Scientist: The target is elongation factor 1-beta, possibly just one domain of it: MGMVAMTYKLNPNSEVEDINAESIAEAVKSLASDSYDIQAVDVKPLAFGLKFVQVHVVMSDKEGGLSDAFEEKMSLIHGVGEIEVLSMGLL

The starting nanobody, numbered sequentially like the target, is: QVQLQESGGGLVMTGGSLRLSCAVSGRTLDTLNMAWFRQAPGKEREFVSGMGRSGRITYSADSVKDRFTISRDKTKNTVYLQMNSLKPEDTAVYYCAAGEGPFGFNRVDADGYAYWGQGTQVTVSS

A model of the two together, with the target as the first chain:
Amino acid sequence: MGMVAMTYKLNPNSEVEDINAESIAEAVKSLASDSYDIQAVDVKPLAFGLKFVQVHVVMSDKEGGLSDAFEEKMSLIHGVGEIEVLSMGLL
Amino acid sequence: QVQLQESGGGLVMTGGSLRLSCAVSGRTLDTLNMAWFRQAPGKEREFVSGMGRSGRITYSADSVKDRFTISRDKTKNTVYLQMNSLKPEDTAVYYCAAGEGPFGFNRVDADGYAYWGQGTQVTVSS
């Protein structure tokens, strides 16, 4: 099966005040579709009261643009800064 | 046409740090996916760390992800690799690479990158 599991760490954008990590997590969950099988979205402590959002998603490896599109959608969520890919694995 | 020039390599002791630079000319960084690859003698070239053209998406190989950080400075059109806690196994020629296609799952594959620097040697001694 040509599926890839991606795990992302969505860091808070240091240029934005009043970041609500729970709102970011909900916005990520709303990206679920036939193309994006969102397995988990967790809010985790980062430092100094800041939080980050960890996302585990499965998508097809047959279209080269699916991860780029998902990553772009997440980057547009208010309060999301750097997105670090924590793992990328074929299933 | 895109030109990449690496610098900052050298000899360093185990546990030390180096910062590699990749000066990019011909195109702005916001049009290119950027990556670092390395090749040790007798081994295949391997992916080290990459950054998508937005500058916001990064990925590093498991063997380096706790120790190496990719970054960039758009005003200098330069990409960096900060290498900390260096080990003898990190000894290699390090290459900067640039690609125009999707960052995609082929972000770890050399075939996804059309432009390459000449390489800079990093040697980690015990």
């Amino acid at each position: 099966m040509g599926m890839v599991a991606m795990t992302y760490k969505l860091n808070p954008n240091s240029e934005v005040e009043d970041i609500n990590a729970e709102s970011i997590a909900e916005a990520v969950k709303s990206l679920a579709s036939d193309s994006y099988d969102i397995q988990a979205v967790d809010v985790k402590p980062l430092a100094f009261g800041l939080k980050f959002v960890q996302v585990h998603v499965v998508m097809s490896d047959k279209e080269g643009g699916l991860s780029d599109a998902f990553e772009e959608k997440m980057s547009l969520i208010h309060g999301v800064g750097e997105i670090e890919v924590l793992s990328m694995g074929l299933l | 046409q895109v030109q990449l020039q690496e610098s900052g390599g050298g000899l360093v002791m185990t546990g030390g740090s180096l910062r590699l630079s990749c000066a990019v000319s011909g195109r702005t960084l916001d049009t290119l996916n950027m990556a670092w690859f390395r090749q040790a003698p007798g081994k295949e070239r391997e992916f080290v760390s990459g950054m998508g053209r937005s500058g916001r998406i990064t990925y590093s190989a498991d063997s380096v992800k706790d120790r190496f950080t990719i970054s960039r400075d758009k005003t200098k059109n330069t990409v960096y690799l900060q290498m900390n806690s260096l080990k003898p196994e990190d000894t290699a020629v390090y290459y900067c690479a640039a690609g125009e296609g999707p960052f995609g799952f082929n972000r770890v594959d050399a075939d996804g990158y059309a432009y390459w620097g000449q390489g800079t040697q990093v040697t980690v001694s015990s």

Colleague: All the structures and binding changes here come from computation, not measurement.

Scientist: The first round puts lysine in place of the binder's Arg56 and valine in place of Thr58, both in CDR2. What happens?

Colleague: Predicted binding is stronger, so this becomes the baseline. Arginine hydrogen-bonds to the backbone of the target's Ser75, Val80 and Gly81; lysine reaches only Ser75. Valine trades threonine's hydrogen bond to target Glu82 for packing against Glu82 and Glu84. Backbone pairing with the target's strand at Ile83 and Val85 persists. Valine suits strands, which may help, but neither substitution can be credited alone.

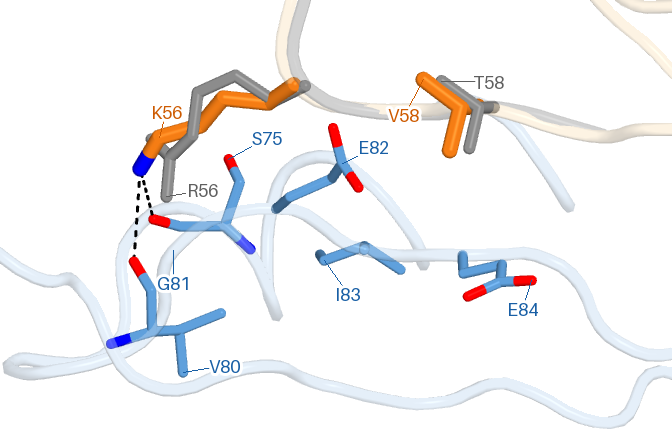
Lysine replaces Arg56 and valine replaces Thr58 near target Ser75, Glu82 and Glu84, with old side chains gray, new ones orange and target residues blue. Dashes in these pictures mark polar contacts in a single prediction; the description keeps to bonds found in a majority of the models.

Scientist: What about valine in place of Phe105, in CDR3?

Colleague: Predicted binding is essentially unchanged, and phenylalanine stays. Its ring lies against the target's Val4, Met6, Met59, Asp61, Ser67 and Met88. Valine reaches only Val4 and Met88, and the binder's Arg107 also loses contact with Met88. The contacts don't explain why this costs so little.

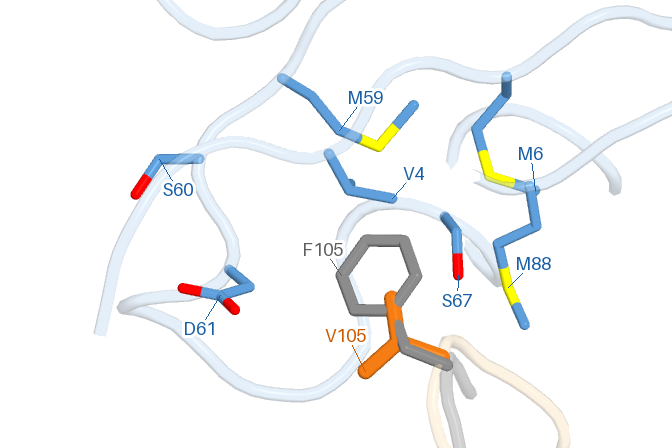
Valine replaces Phe105 near target Val4, Met6, Met59 and Met88.

Scientist: And tryptophan in place of Phe103, in the same loop?

Colleague: That is predicted to stabilize the complex, and it joins the baseline. Either residue hydrogen-bonds through its backbone to Asp68 on the target's helix. The gains lie elsewhere: the binder's Arg107 adds a salt bridge to Asp68, and its Val108 meets target Met88. The larger ring may settle the loop indirectly.

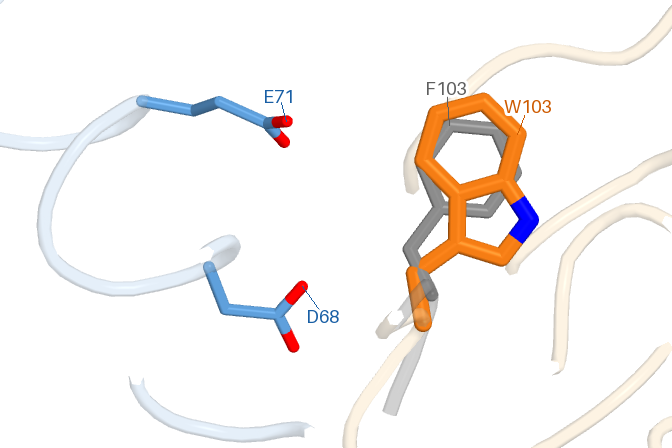
Tryptophan replaces Phe103 near target Asp68 and Glu71.

Scientist: How does asparagine in place of Lys56 fare?

Colleague: It is a poorer predicted binder, so lysine stays. In this baseline, lysine's only steady contact is backbone pairing with target Ile83, which asparagine preserves. However, both contacts gained last round disappear. A positive charge here may suit this acidic target even without a direct partner.

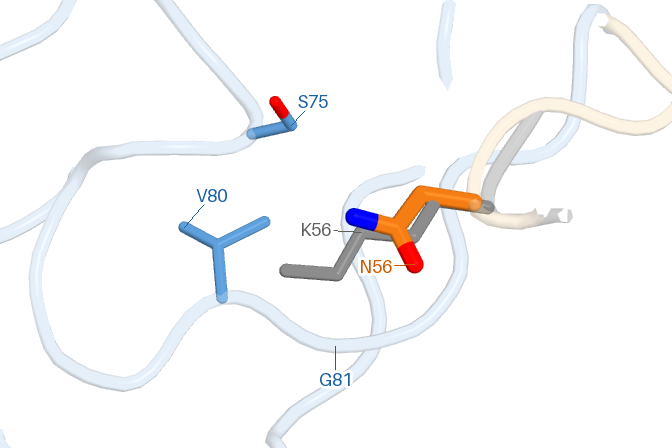
Asparagine replaces Lys56 near target Ser75, Val80 and Gly81.

Scientist: Next comes tryptophan in place of Tyr59, in CDR2, with tyrosine in place of Arg107, in CDR3.

Colleague: Predicted binding is much weaker, and both are dropped. Tryptophan touches the target's Val85 and Met88, as Tyr59 does. Arginine hydrogen-bonds to target Ser67, forms salt bridges with Asp68 and Glu71, and rests against Met88; Tyr107 makes just a hydrogen bond to Glu71. The binder's Val108 also leaves Met88. The lost charge is a likely cause, though this round can't separate the substitutions.

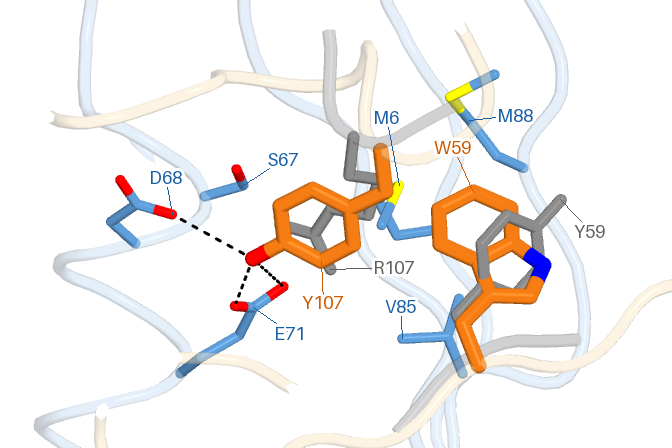
Tyrosine replaces Arg107 and tryptophan replaces Tyr59 near target Asp68, Glu71, Val85 and Met88.

Scientist: What does leucine in place of Ile57, in CDR2, do?

Colleague: It is predicted to weaken binding greatly, so isoleucine stays. Both sit against the target's Glu71 and Ile83, between helix and strand. The binder's Lys56 gains a hydrogen bond to the target's Val80 backbone, but its framework Lys65 loses one to the Leu86 backbone. The Arg107 bridge to target Asp68 and the Val108 contact with target Met88 also go. Moving the side chain's branch point may shift how the whole binder sits.

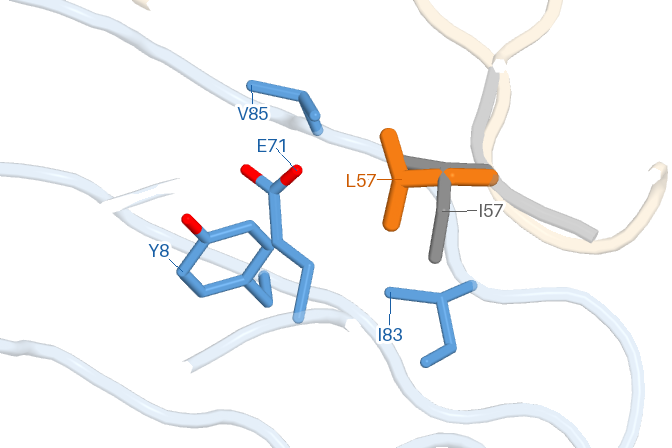
Leucine replaces Ile57 near target Tyr8, Glu71, Ile83 and Val85.

Scientist: Suppose we have aspartate in place of Val58 and serine in place of Gly104?

Colleague: The pair is predicted to destabilize the complex severely and is discarded. No reliable binding arrangement emerges, so the new contacts are unknown. Aspartate would put negative charge where valine lies against target Glu82 and Glu84. Serine might disturb CDR3 where glycine's backbone bonds to target Asp68. Either or both could be responsible.

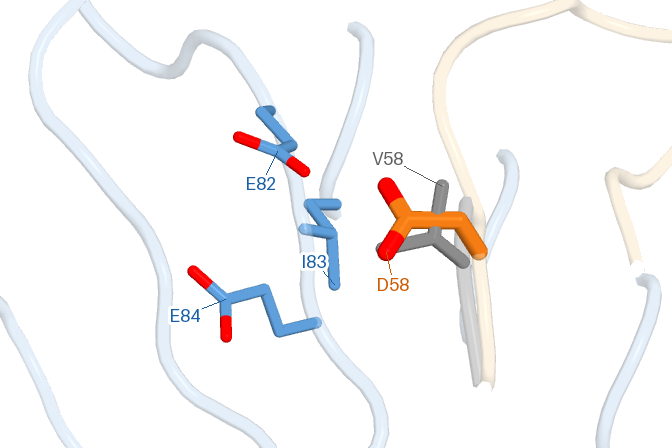
Aspartate replaces Val58 near target Glu82, Ile83 and Glu84.

Scientist: And glutamate in place of Lys56?

Colleague: Predicted binding is far weaker, and lysine is kept. Backbone pairing with target Ile83 survives, so direct contacts don't explain it. Charge plausibly does: against this acidic target, neutral asparagine is worse than lysine, and a negative side chain is worse still.

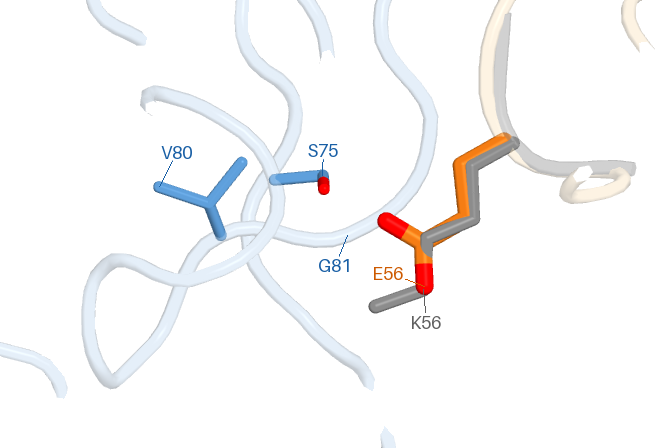
Glutamate replaces Lys56 near target Ser75, Val80 and Gly81.

Scientist: How about phenylalanine in place of Ile57?

Colleague: That makes a much poorer predicted binder, and the baseline holds. Isoleucine nestles against the target's Glu71 and Ile83, whereas this variant can't be placed with confidence. Together with leucine, it suggests that the site needs a particular shape, beyond mere hydrophobicity.

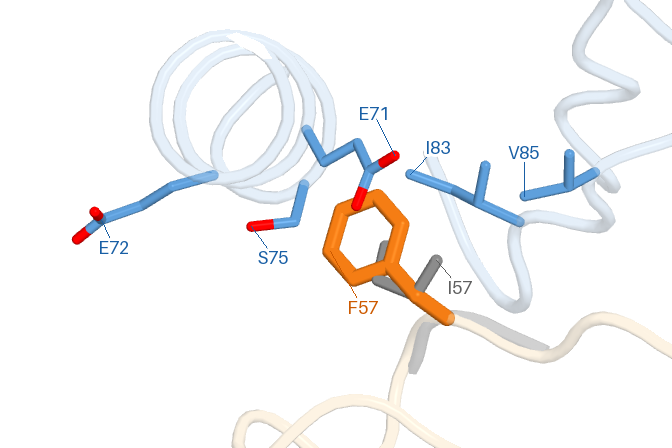
Phenylalanine replaces Ile57 near target Glu71, Ser75 and Ile83.

Scientist: What follows from glutamate in place of Val58?

Colleague: It is predicted to weaken binding sharply, so valine remains. Glutamate keeps the backbone pairing and still lies against the target's Glu82 and Glu84, but brings its negative charge close to Glu82. Repulsion is the likely cost, and it may apply to aspartate too.

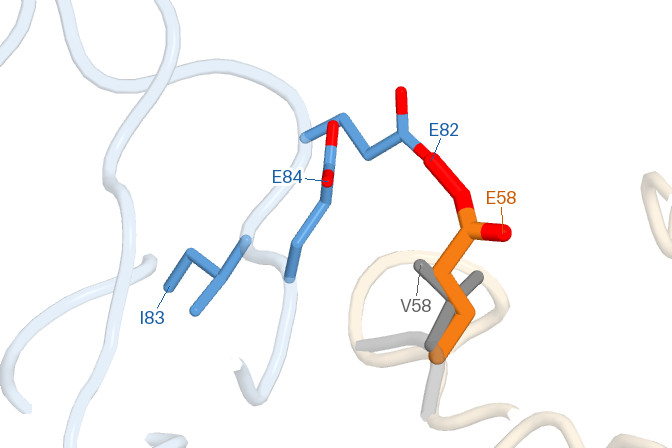
Glutamate replaces Val58 near target Glu82, Ile83 and Glu84.

Scientist: And leucine in place of Arg107?

Colleague: The complex is predicted to be greatly destabilized, and arginine stays. The variant's position on the target is uncertain. Leucine might offer something to target Met88, but cannot reproduce arginine's hydrogen bond to Ser67 or its salt bridges with Asp68 and Glu71. With no second substitution involved, this supports a need for arginine's charge and reach.

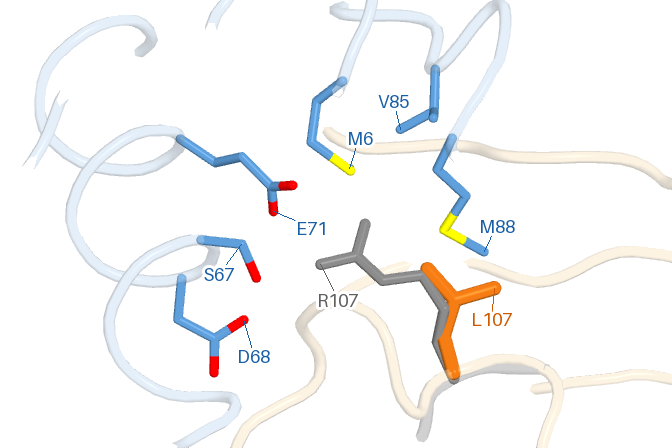
Leucine replaces Arg107 near target Ser67, Asp68, Glu71 and Met88.

Scientist: This round has glutamine in place of Tyr59. How does it do?

Colleague: It is a better predicted binder and becomes the baseline. Tyrosine touches the target's Val85 and Met88, while glutamine touches only Val85. That lost contact doesn't explain the gain, but an aromatic ring appears unnecessary here.

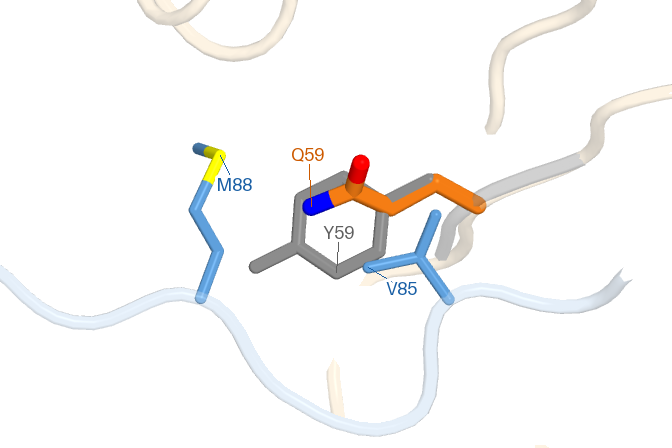
Glutamine replaces Tyr59 near target Val85 and Met88.

Scientist: What about tyrosine in place of Ile57, with asparagine in place of Pro102?

Colleague: Predicted binding is much weaker, and neither is kept. There is no dependable model of this complex. Proline, in CDR3, only grazes the target's Gly65 and Asp68, though it may stiffen the loop. Tyrosine's ring could fit poorly against target Glu71 and Ile83, as suspected for phenylalanine, but its effect isn't isolated.

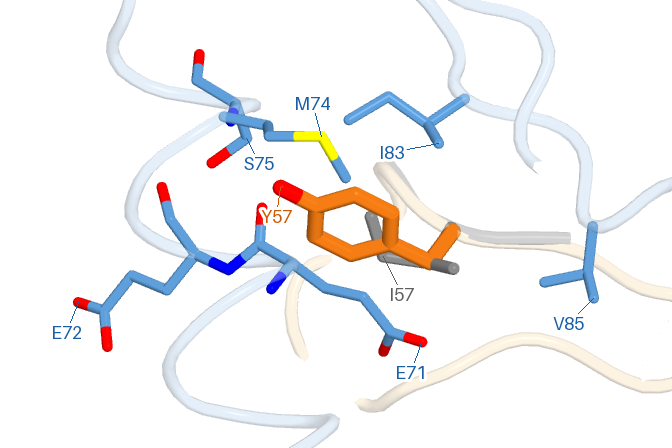
Tyrosine replaces Ile57 near target Glu71, Met74 and Ile83, with the variant overlaid on the earlier design's pose.

Scientist: And proline in place of Gly104?

Colleague: That is predicted to weaken binding, so glycine stays. Glycine's backbone hydrogen-bonds to target Asp68, while proline makes no consistent contact. Proline lacks a backbone amide hydrogen and restricts the loop's shape, either of which could account for the loss.

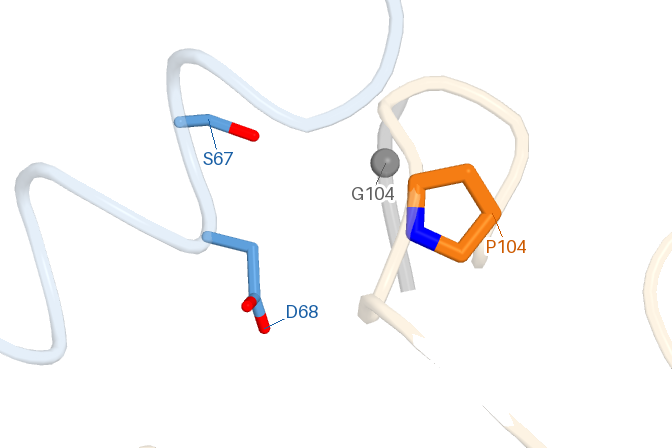
Proline replaces Gly104 near target Ser67 and Asp68.

Scientist: What happens with phenylalanine in place of Ile57 alongside glutamine in place of Val108?

Colleague: This is a far poorer predicted binder, and the baseline stands. Its placement is too uncertain to assign contacts. Glutamine puts a polar group where valine meets target Met88, but phenylalanine alone already carries a large predicted penalty, so we learn little about position 108.

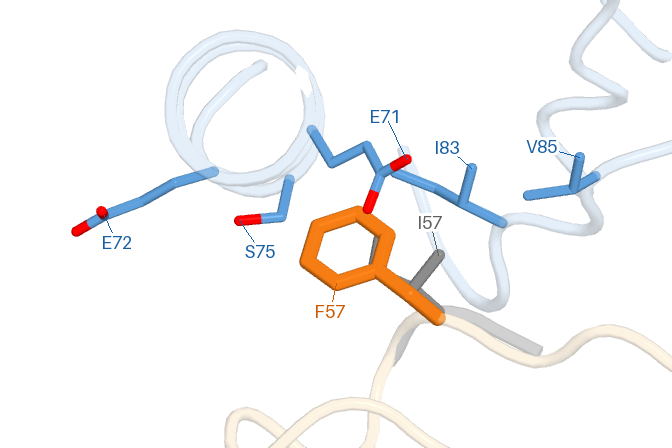
Phenylalanine replaces Ile57 near target Glu71, Glu72, Ile83 and Val85.

Scientist: And phenylalanine in place of Val58?

Colleague: It is predicted to destabilize the complex greatly, so valine is retained. No convincing arrangement appears. Valine lies against the target's Glu82 and Glu84 while its backbone pairs with Ile83 and Val85, and a bulky ring may disrupt that pairing. Being uncharged is apparently not enough.

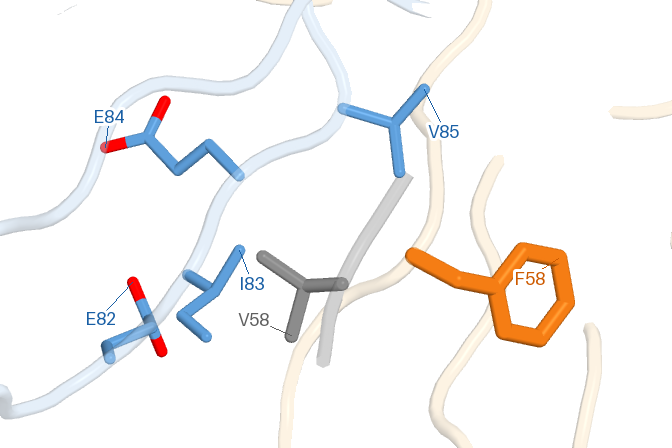
Phenylalanine replaces Val58 near target Glu82 and Glu84, with the variant overlaid on the earlier design's pose.

Scientist: Which design is best overall?

Colleague: The one carrying Lys56, Val58, Gln59 and Trp103. Its modelled interface is confident, and its predicted binding is much stronger than the starting nanobody's.

Its sequence is: QVQLQESGGGLVMTGGSLRLSCAVSGRTLDTLNMAWFRQAPGKEREFVSGMGRSGKIVQSADSVKDRFTISRDKTKNTVYLQMNSLKPEDTAVYYCAAGEGPWGFNRVDADGYAYWGQGTQVTVSS

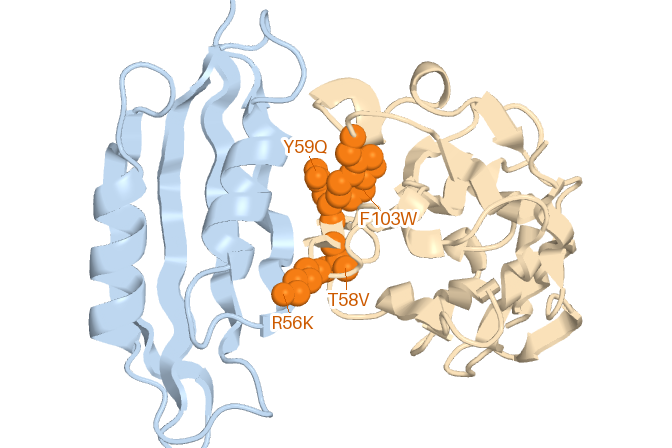
The whole final complex, with the target pale blue, the binder pale orange and side chains that differ from the start as orange spheres.

Scientist: So what does this target want from a binder?

Colleague: The predictions favor a CDR2 whose backbone pairs with the target's strand at Ile83 and Val85. That stretch does best with a positive residue at binder position 56, isoleucine at 57, compact, uncharged valine at 58 and glutamine at 59. Framework Lys65 adds a hydrogen bond to the target's Leu86 backbone.

In CDR3, they favor Trp103 and Gly104, whose backbones bond to target Asp68, and Arg107, which engages target Ser67 and Glu71; its bridge to Asp68 is absent from the final model. The binder's Phe105 and Val108 provide hydrophobic contact around target Met88, though valine serves about equally at 105.

The predictions argue against acidic side chains at binder positions 56 and 58, rings at 57 and 58, even leucine at 57, proline at 104, and giving up the arginine at 107.